# Designing a minibinder against a cupin domain-containing protein

The target was a cupin domain-containing protein.

Target sequence: MIITTASAAAAVILGPHGERIRLRCLARRSMLAGACESFDHLRLSPGAHHVLPGQNETENVLYVLRGSLLVGGSPDEPDHLAVDGDLLLARRGTPLHLDAGPLGAELLCLALAAPRRASATRDALARRRAERRTRP

Starting minibinder sequence: SKEERLEAIRALFEAFAERFAAGDEDSREEQIRLLKALFEVARRFLDGEMPLEEFEERGRRILEAMR

In silico complex, binder last:
Amino acid sequence: MIITTASAAAAVILGPHGERIRLRCLARRSMLAGACESFDHLRLSPGAHHVLPGQNETENVLYVLRGSLLVGGSPDEPDHLAVDGDLLLARRGTPLHLDAGPLGAELLCLALAAPRRASATRDALARRRAERRTRP
Amino acid sequence: SKEERLEAIRALFEAFAERFAAGDEDSREEQIRLLKALFEVARRFLDGEMPLEEFEERGRRILEAMR
């Protein structure tokens, strides 16, 4: 049995100029069985910078509850302004750089384990079944 | 309480994540649309705009729509 309290999972990350990121862990894969790698509630003070790494084969979904942030992904793409009510999806392997606007930002972040190579495995199983059918 | 609301939200999103991982990539656009609906329901519930029974019913309907 895994029991998580919001206050026990909270963390504060400090920036070089006193910026703050309050991260409240709602779920982690190590605490819960399932495909959810992490689920976090984040509060970013004005100007705070946070990086969601693109490692671990997860897709990151951001939902902005309040405020605004600039979201940067690839160096070839312009930053994206996200405001309250916006949902952003970063595909596997895409790091996201979050810069909170002048009023800060509050968001939910859900890191989903991408579907495993289930379709490739399913295709391999289907080929084996087809081979059995053609060999009576 | 707020802690109870966060726990209900956590449980719902865990169930979503399991269904998302079991789905195939052909349904991805629909799954993202359903996820946005789930976040909107969660926001209203967290803000106190929705009683628990309604939150649970709407969440269940979204999970049932995932295939």

Binding was never measured; every structure and effect described here came from computational prediction.

## The binding faces of helices 1 and 2

The first variant, I9W + A17L, lowered predicted affinity sharply relative to the starting design. On binder helix 1, I9 had rested against target F39, and A17 against target A35 and C36. With both enlarged, the binder could no longer be placed reliably. Crowding was a plausible cause, though neither mutation was tested alone. The starting design remained the running best.

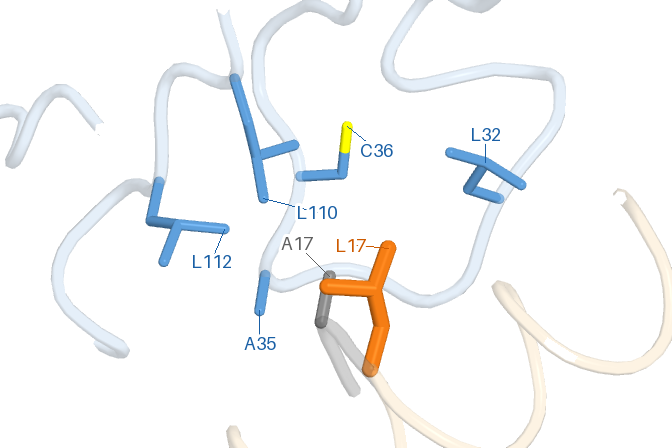
The binder's A17L mutation near target A35, C36 and L112, with the old side chain in gray, the new one in orange and target residues in blue. These views use one predicted model apiece and draw its polar contacts as dashes; the text goes by what most predictions agree on, which may be fewer bonds.

With E18R + K36A, predicted affinity fell. Binder E18, on helix 1, had only grazed the target loop from A33 to A35, while K36, on helix 2, had lain against target L87. Alanine lacks the long hydrocarbon stem that lets lysine cover a leucine, which may have mattered. However, the modelled complex was too uncertain to show new contacts, and the arginine could equally have been responsible. Both mutations were dropped.

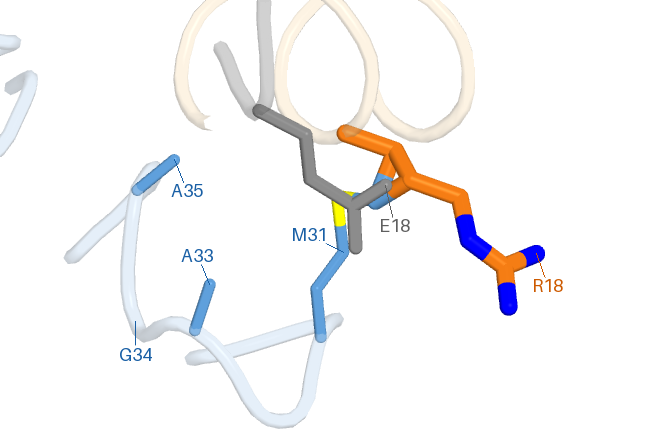
The binder's E18R mutation beside target M31, A33, G34 and A35.

F39A, on binder helix 2, caused a large decrease in predicted affinity. The phenylalanine had sat among V61, Y63, L87 and L108 on the target's strands, and without it no dependable binding arrangement emerged. Because this mutation came alone, it suggested that a ring filling this hydrophobic patch anchored the interface. The running best kept its phenylalanine.

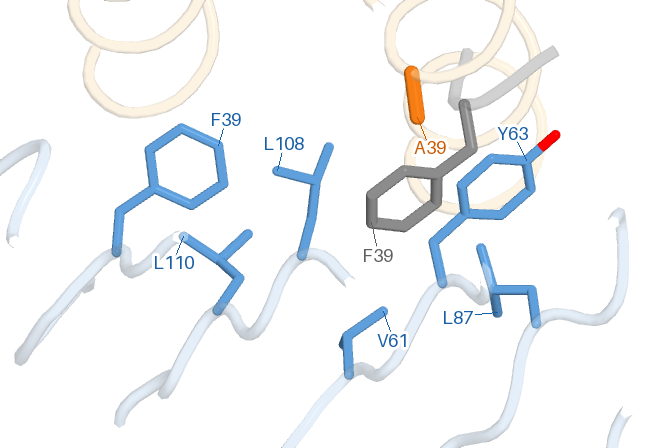
The binder's F39A mutation among target V61, Y63, L87, L108 and L110.

## The margins of the interface

Predicted affinity rose with R5K, near the start of binder helix 1. Neither arginine nor lysine held a steady contact with the target, so local interactions did not explain the gain. Farther away, binder L46 came to rest on target L65, perhaps through a small adjustment of the helices. This variant became the running best.

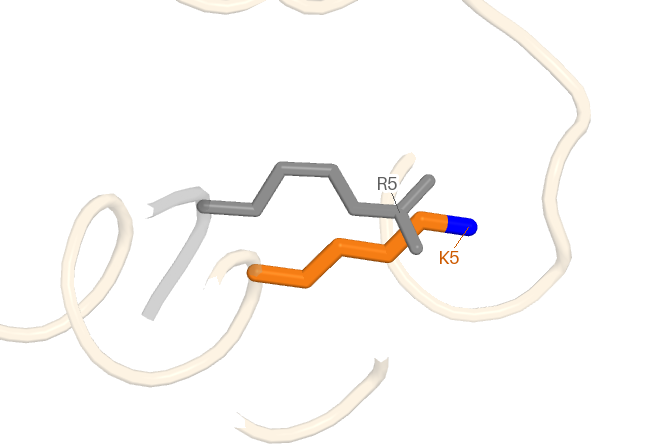
The binder's R5K mutation, with no target residue near enough to be drawn.

G23S, in the loop between binder helices 1 and 2, left predicted affinity essentially unchanged. Neither residue engaged the target consistently, so the added hydroxyl apparently had no partner there. The mutation was not carried forward.

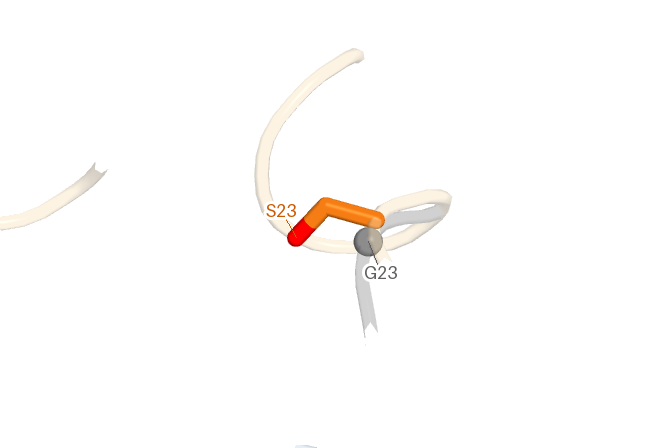
The binder's G23S mutation, with no target residue within drawing range.

## Early helix 1 and the side of helix 2

For L6Y + E40W, predicted affinity fell steeply. Binder L6 had touched target R24 and H41, and binder E40 had leaned on target Y63. The variant had no trustworthy placement from which to read new contacts. One or both aromatic rings may have fitted poorly, but their effects could not be separated, and the pair was discarded.

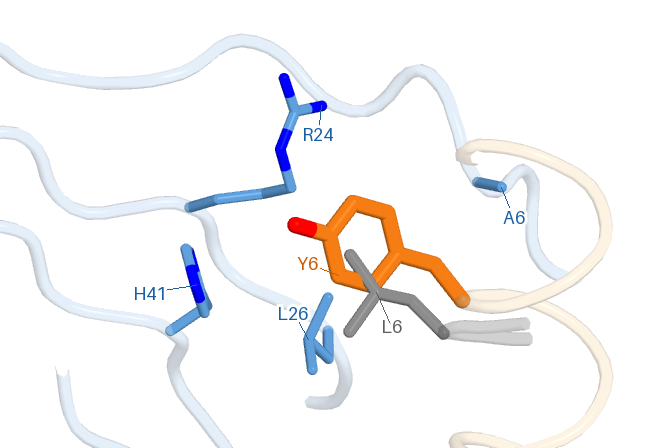
The binder's L6Y mutation near target R24, L26 and H41.

R10N + E25L decreased predicted affinity. On helix 1, binder R10 had lain along target L26, whereas the shorter N10 met target A27 and F39. Binder loop position 25 made no lasting contact before or after. The binder as a whole shifted, bringing its F13 onto target L110 and taking its L6 off target R24. Arginine's reach may have helped to position helix 1, although the loop mutation could also have contributed. Neither was kept.

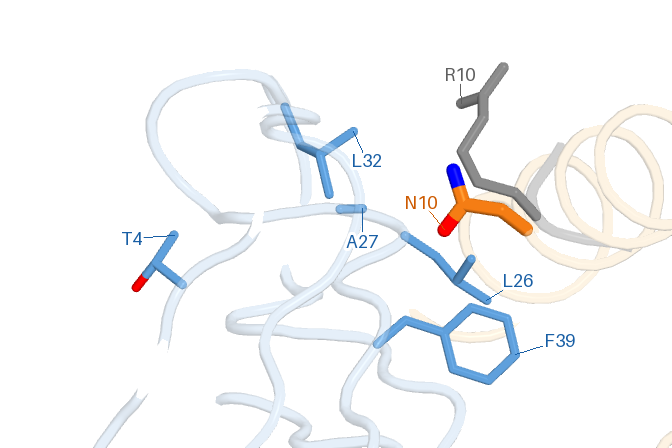
The binder's R10N mutation near target L26, A27, L32 and F39.

The next variant carried L6M + I32M, and its predicted affinity fell. Binder M6 kept target H41 but exchanged R24 for L26. On helix 2, M32 reached target L89, where I32 had made no steady contact. Meanwhile, binder F39 lost its contact with target V61. That disturbance at the apparent anchor may have outweighed the new packing, and the running best stayed as it was.

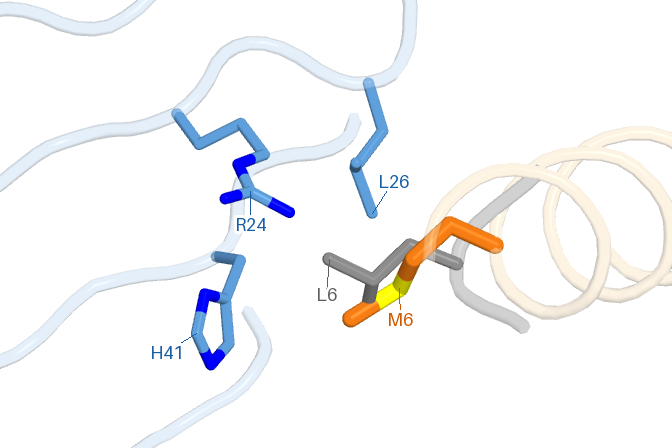
The binder's L6M mutation beside target R24, L26 and H41.

L6W increased predicted affinity. Where leucine had met target R24 and H41, tryptophan spread across L26, H41 and L108, although a salt bridge between binder K2 and target E106 disappeared. The broad indole ring probably covered more nonpolar surface, a benefit that could depend on the rest of the interface. W6 joined K5 in the running best.

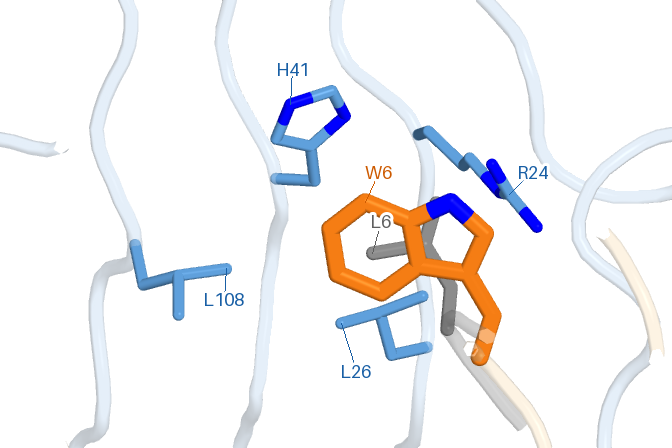
The binder's L6W mutation against target R24, L26, H41 and L108.

## The target's loops and polar edges

With E18D + F20Y, at the far end of binder helix 1, predicted affinity rose. E18 had only brushed target A35, but the shorter D18 formed a hydrogen bond to its backbone. Y20 preserved the phenylalanine's packing against target L112, added P115 and formed a hydrogen bond to target E59. Binder L35 also gained contact with target L87. Tyrosine suits a site where a nonpolar surface borders a carboxylate, and aspartate can accept a bond from an exposed backbone amide. Either or both could have produced the gain, and both entered the running best.

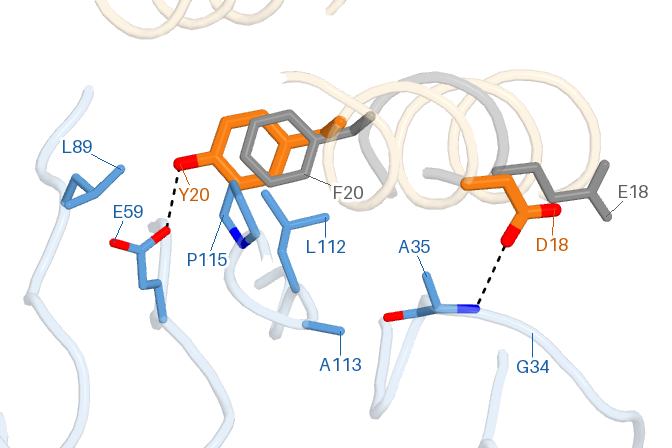
The binder's E18D + F20Y mutations near target A35, E59, L112 and P115.

The reversion W6L made no appreciable difference to predicted affinity. Leucine retained target L26 and H41 while giving up R24 and L108. Binder I9 now reached L108, and the salt bridge from binder K2 to target E106 returned. These contacts may have compensated, making tryptophan dispensable in this background. The running best nevertheless retained W6.

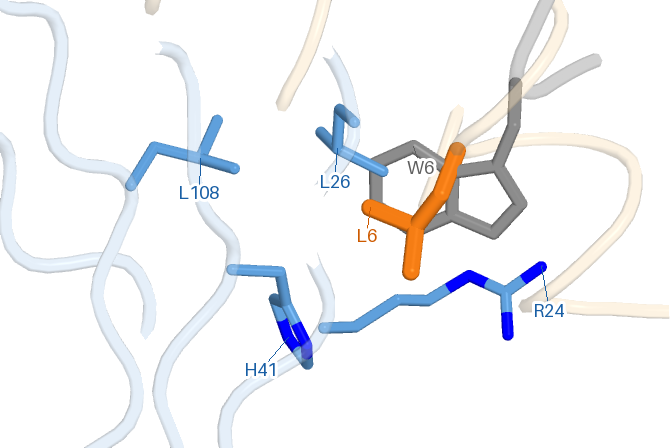
The binder's W6L mutation near target R24, L26, H41 and L108.

After E40Q, predicted affinity held about level. On binder helix 2, glutamate had rested on target Y63, which glutamine only skimmed, while binder R43 gained contact with target D84. The negative charge at binder position 40 therefore seemed inessential. E40 stayed in the running best.

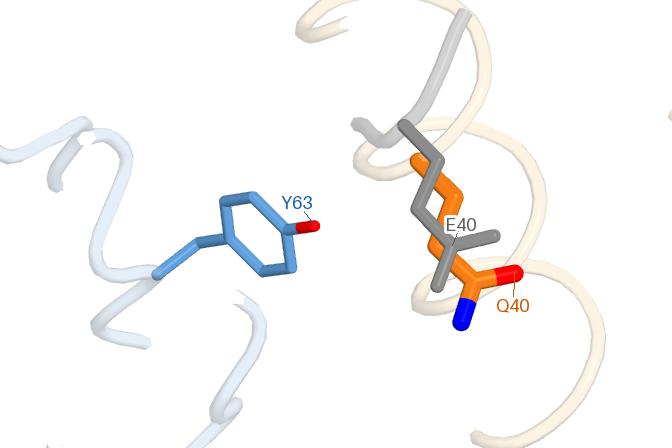
The binder's E40Q mutation next to target Y63.

E14K + R43M brought a large fall in predicted affinity. Binder position 14 moved from target A27 to L32, and position 43 kept target L65 but traded Y63 for L108. The changes spread along helix 1: binder W6 left target R24, H41 and L108 for target F39, while binder F13 and A21 gained target L110 and A113, respectively. Reversing one charge and removing another may have seated the helices less favorably, but neither mutation could be blamed individually. Both were rejected.

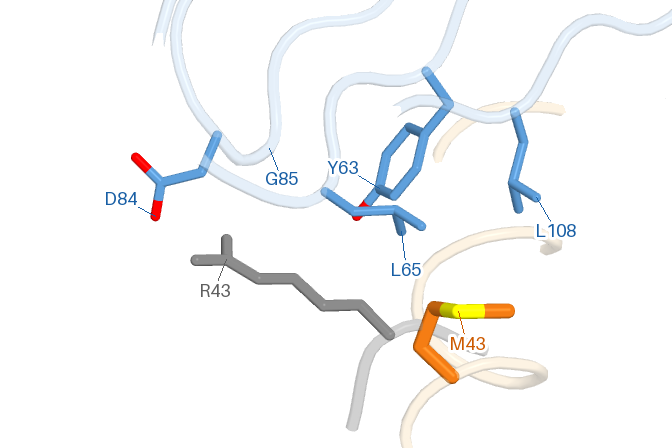
The binder's R43M mutation near target Y63, L65, D84 and L108.

Predicted affinity was about the same with W6D. The binder's aspartate lost the ring's contacts with target H41 and L108, kept L26 and formed a salt bridge with target R24. Charge pairing apparently stood in for nonpolar packing, since this part of the target offered both. The running best continued with W6.

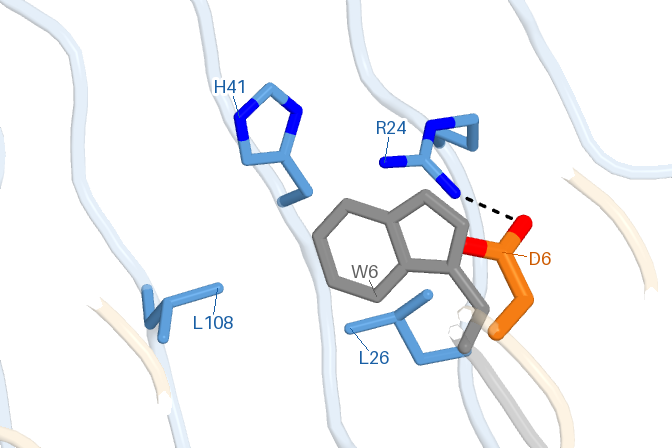
The binder's W6D mutation beside target R24, L26, H41 and L108.

## Helix 2 and the target's strands

R28E + I32Y, both on binder helix 2, scarcely moved predicted affinity. Binder R28 had formed a salt bridge with target E59, whereas E28 made only glancing contact with target R91 and R128. Binder position 32 switched from target L89 to L87 and R135, and binder K36 lost L87. Elsewhere, binder F13, A17 and L35 gained target L110, L112 and L89, respectively. The new packing may have offset the lost salt bridge. The pair was not adopted.

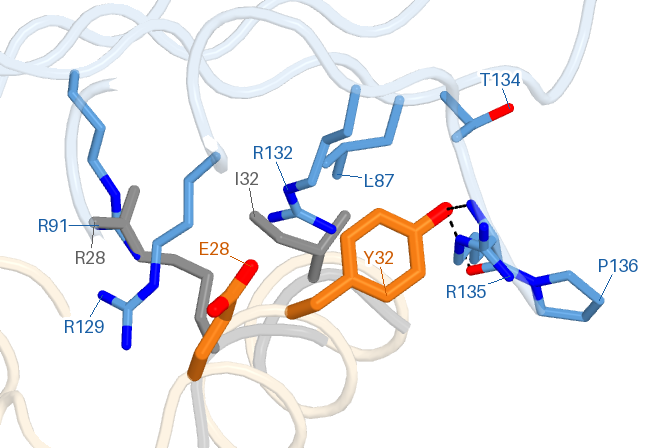
The binder's R28E + I32Y mutations near target L87, R91 and R135.

With E14I + F39Y, predicted affinity increased. On helix 1, binder I14 kept the glutamate's contact with target A27 and added L32, a nonpolar neighbor suited to isoleucine. Binder Y39 still lay against target Y63, L87 and L108, but hydrogen bonds to the backbone of V61 and L110 replaced the phenylalanine's packing on those residues. A hydroxyl is costly to bury without a partner, and the backbone appeared to supply what it needed. Binder A21 also gained a backbone hydrogen bond with target R116, and binder D24 met target R117, while binder R10 and L35 lost target A27 and L87, respectively. The credit could not be divided between the mutations, and both were kept.

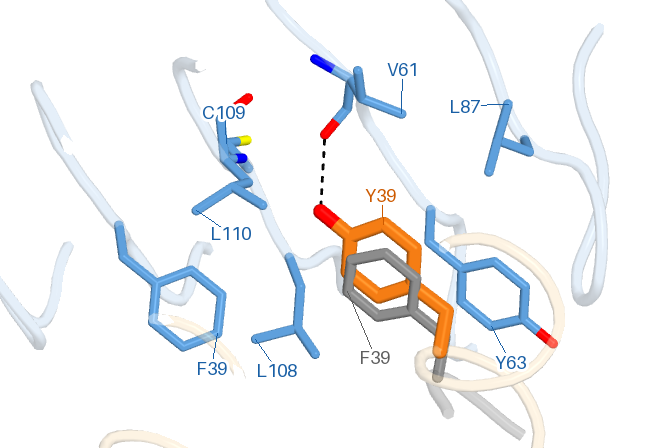
The binder's F39Y mutation among target V61, Y63, L87, L108 and L110.

## The interface as a whole

That variant was the best overall. It carried R5K + L6W + E14I + E18D + F20Y + F39Y, and its predicted affinity was far above that of the starting design.

Final minibinder sequence: SKEEKWEAIRALFIAFADRYAAGDEDSREEQIRLLKALYEVARRFLDGEMPLEEFEERGRRILEAMR

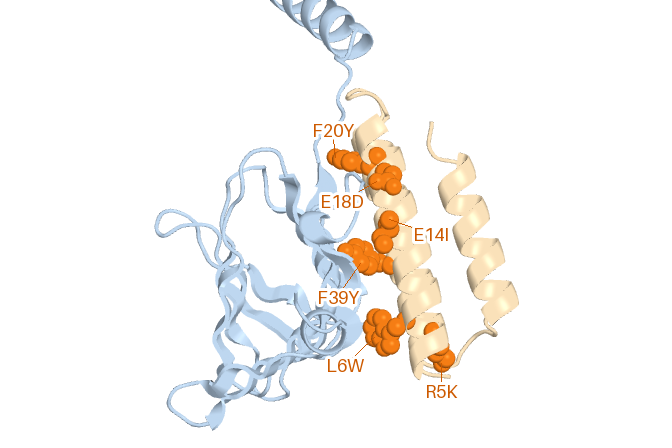
The whole final complex, with the target in pale blue, the binder in pale orange and side chains that differ from the start as orange spheres.

The predictions most clearly favored an aromatic residue at binder position 39, set into the target patch of V61, Y63, L87, L108 and L110. Around it, binder L35, K36, R43 and L46 covered the target's strands, while I9 and F13 on helix 1 rested on the target's own F39.

They also favored combining packing with hydrogen bonds. Binder Y39 came with a nonpolar I14 against target A27 and L32. A short acidic D18, bonded to the backbone of target A35, came with Y20, which spanned target L112 and E59. Each of these gains belonged to a pair. Lysine was preferred to arginine at binder position 5, for no evident reason. Position 6 was more permissive: tryptophan helped at first, but leucine and aspartate later did about as well.

The clearest thing to avoid was stripping the ring from binder position 39. Predicted affinity also fell when positions 9 and 17 were enlarged together, when 6 and 40 both became aromatic, and when 6 and 32 both became methionine. The same held for the paired mutations that removed binder R10, K36 or R43, so the predictions tentatively favored keeping those long, basic side chains against target L26, L87 and Y63, respectively.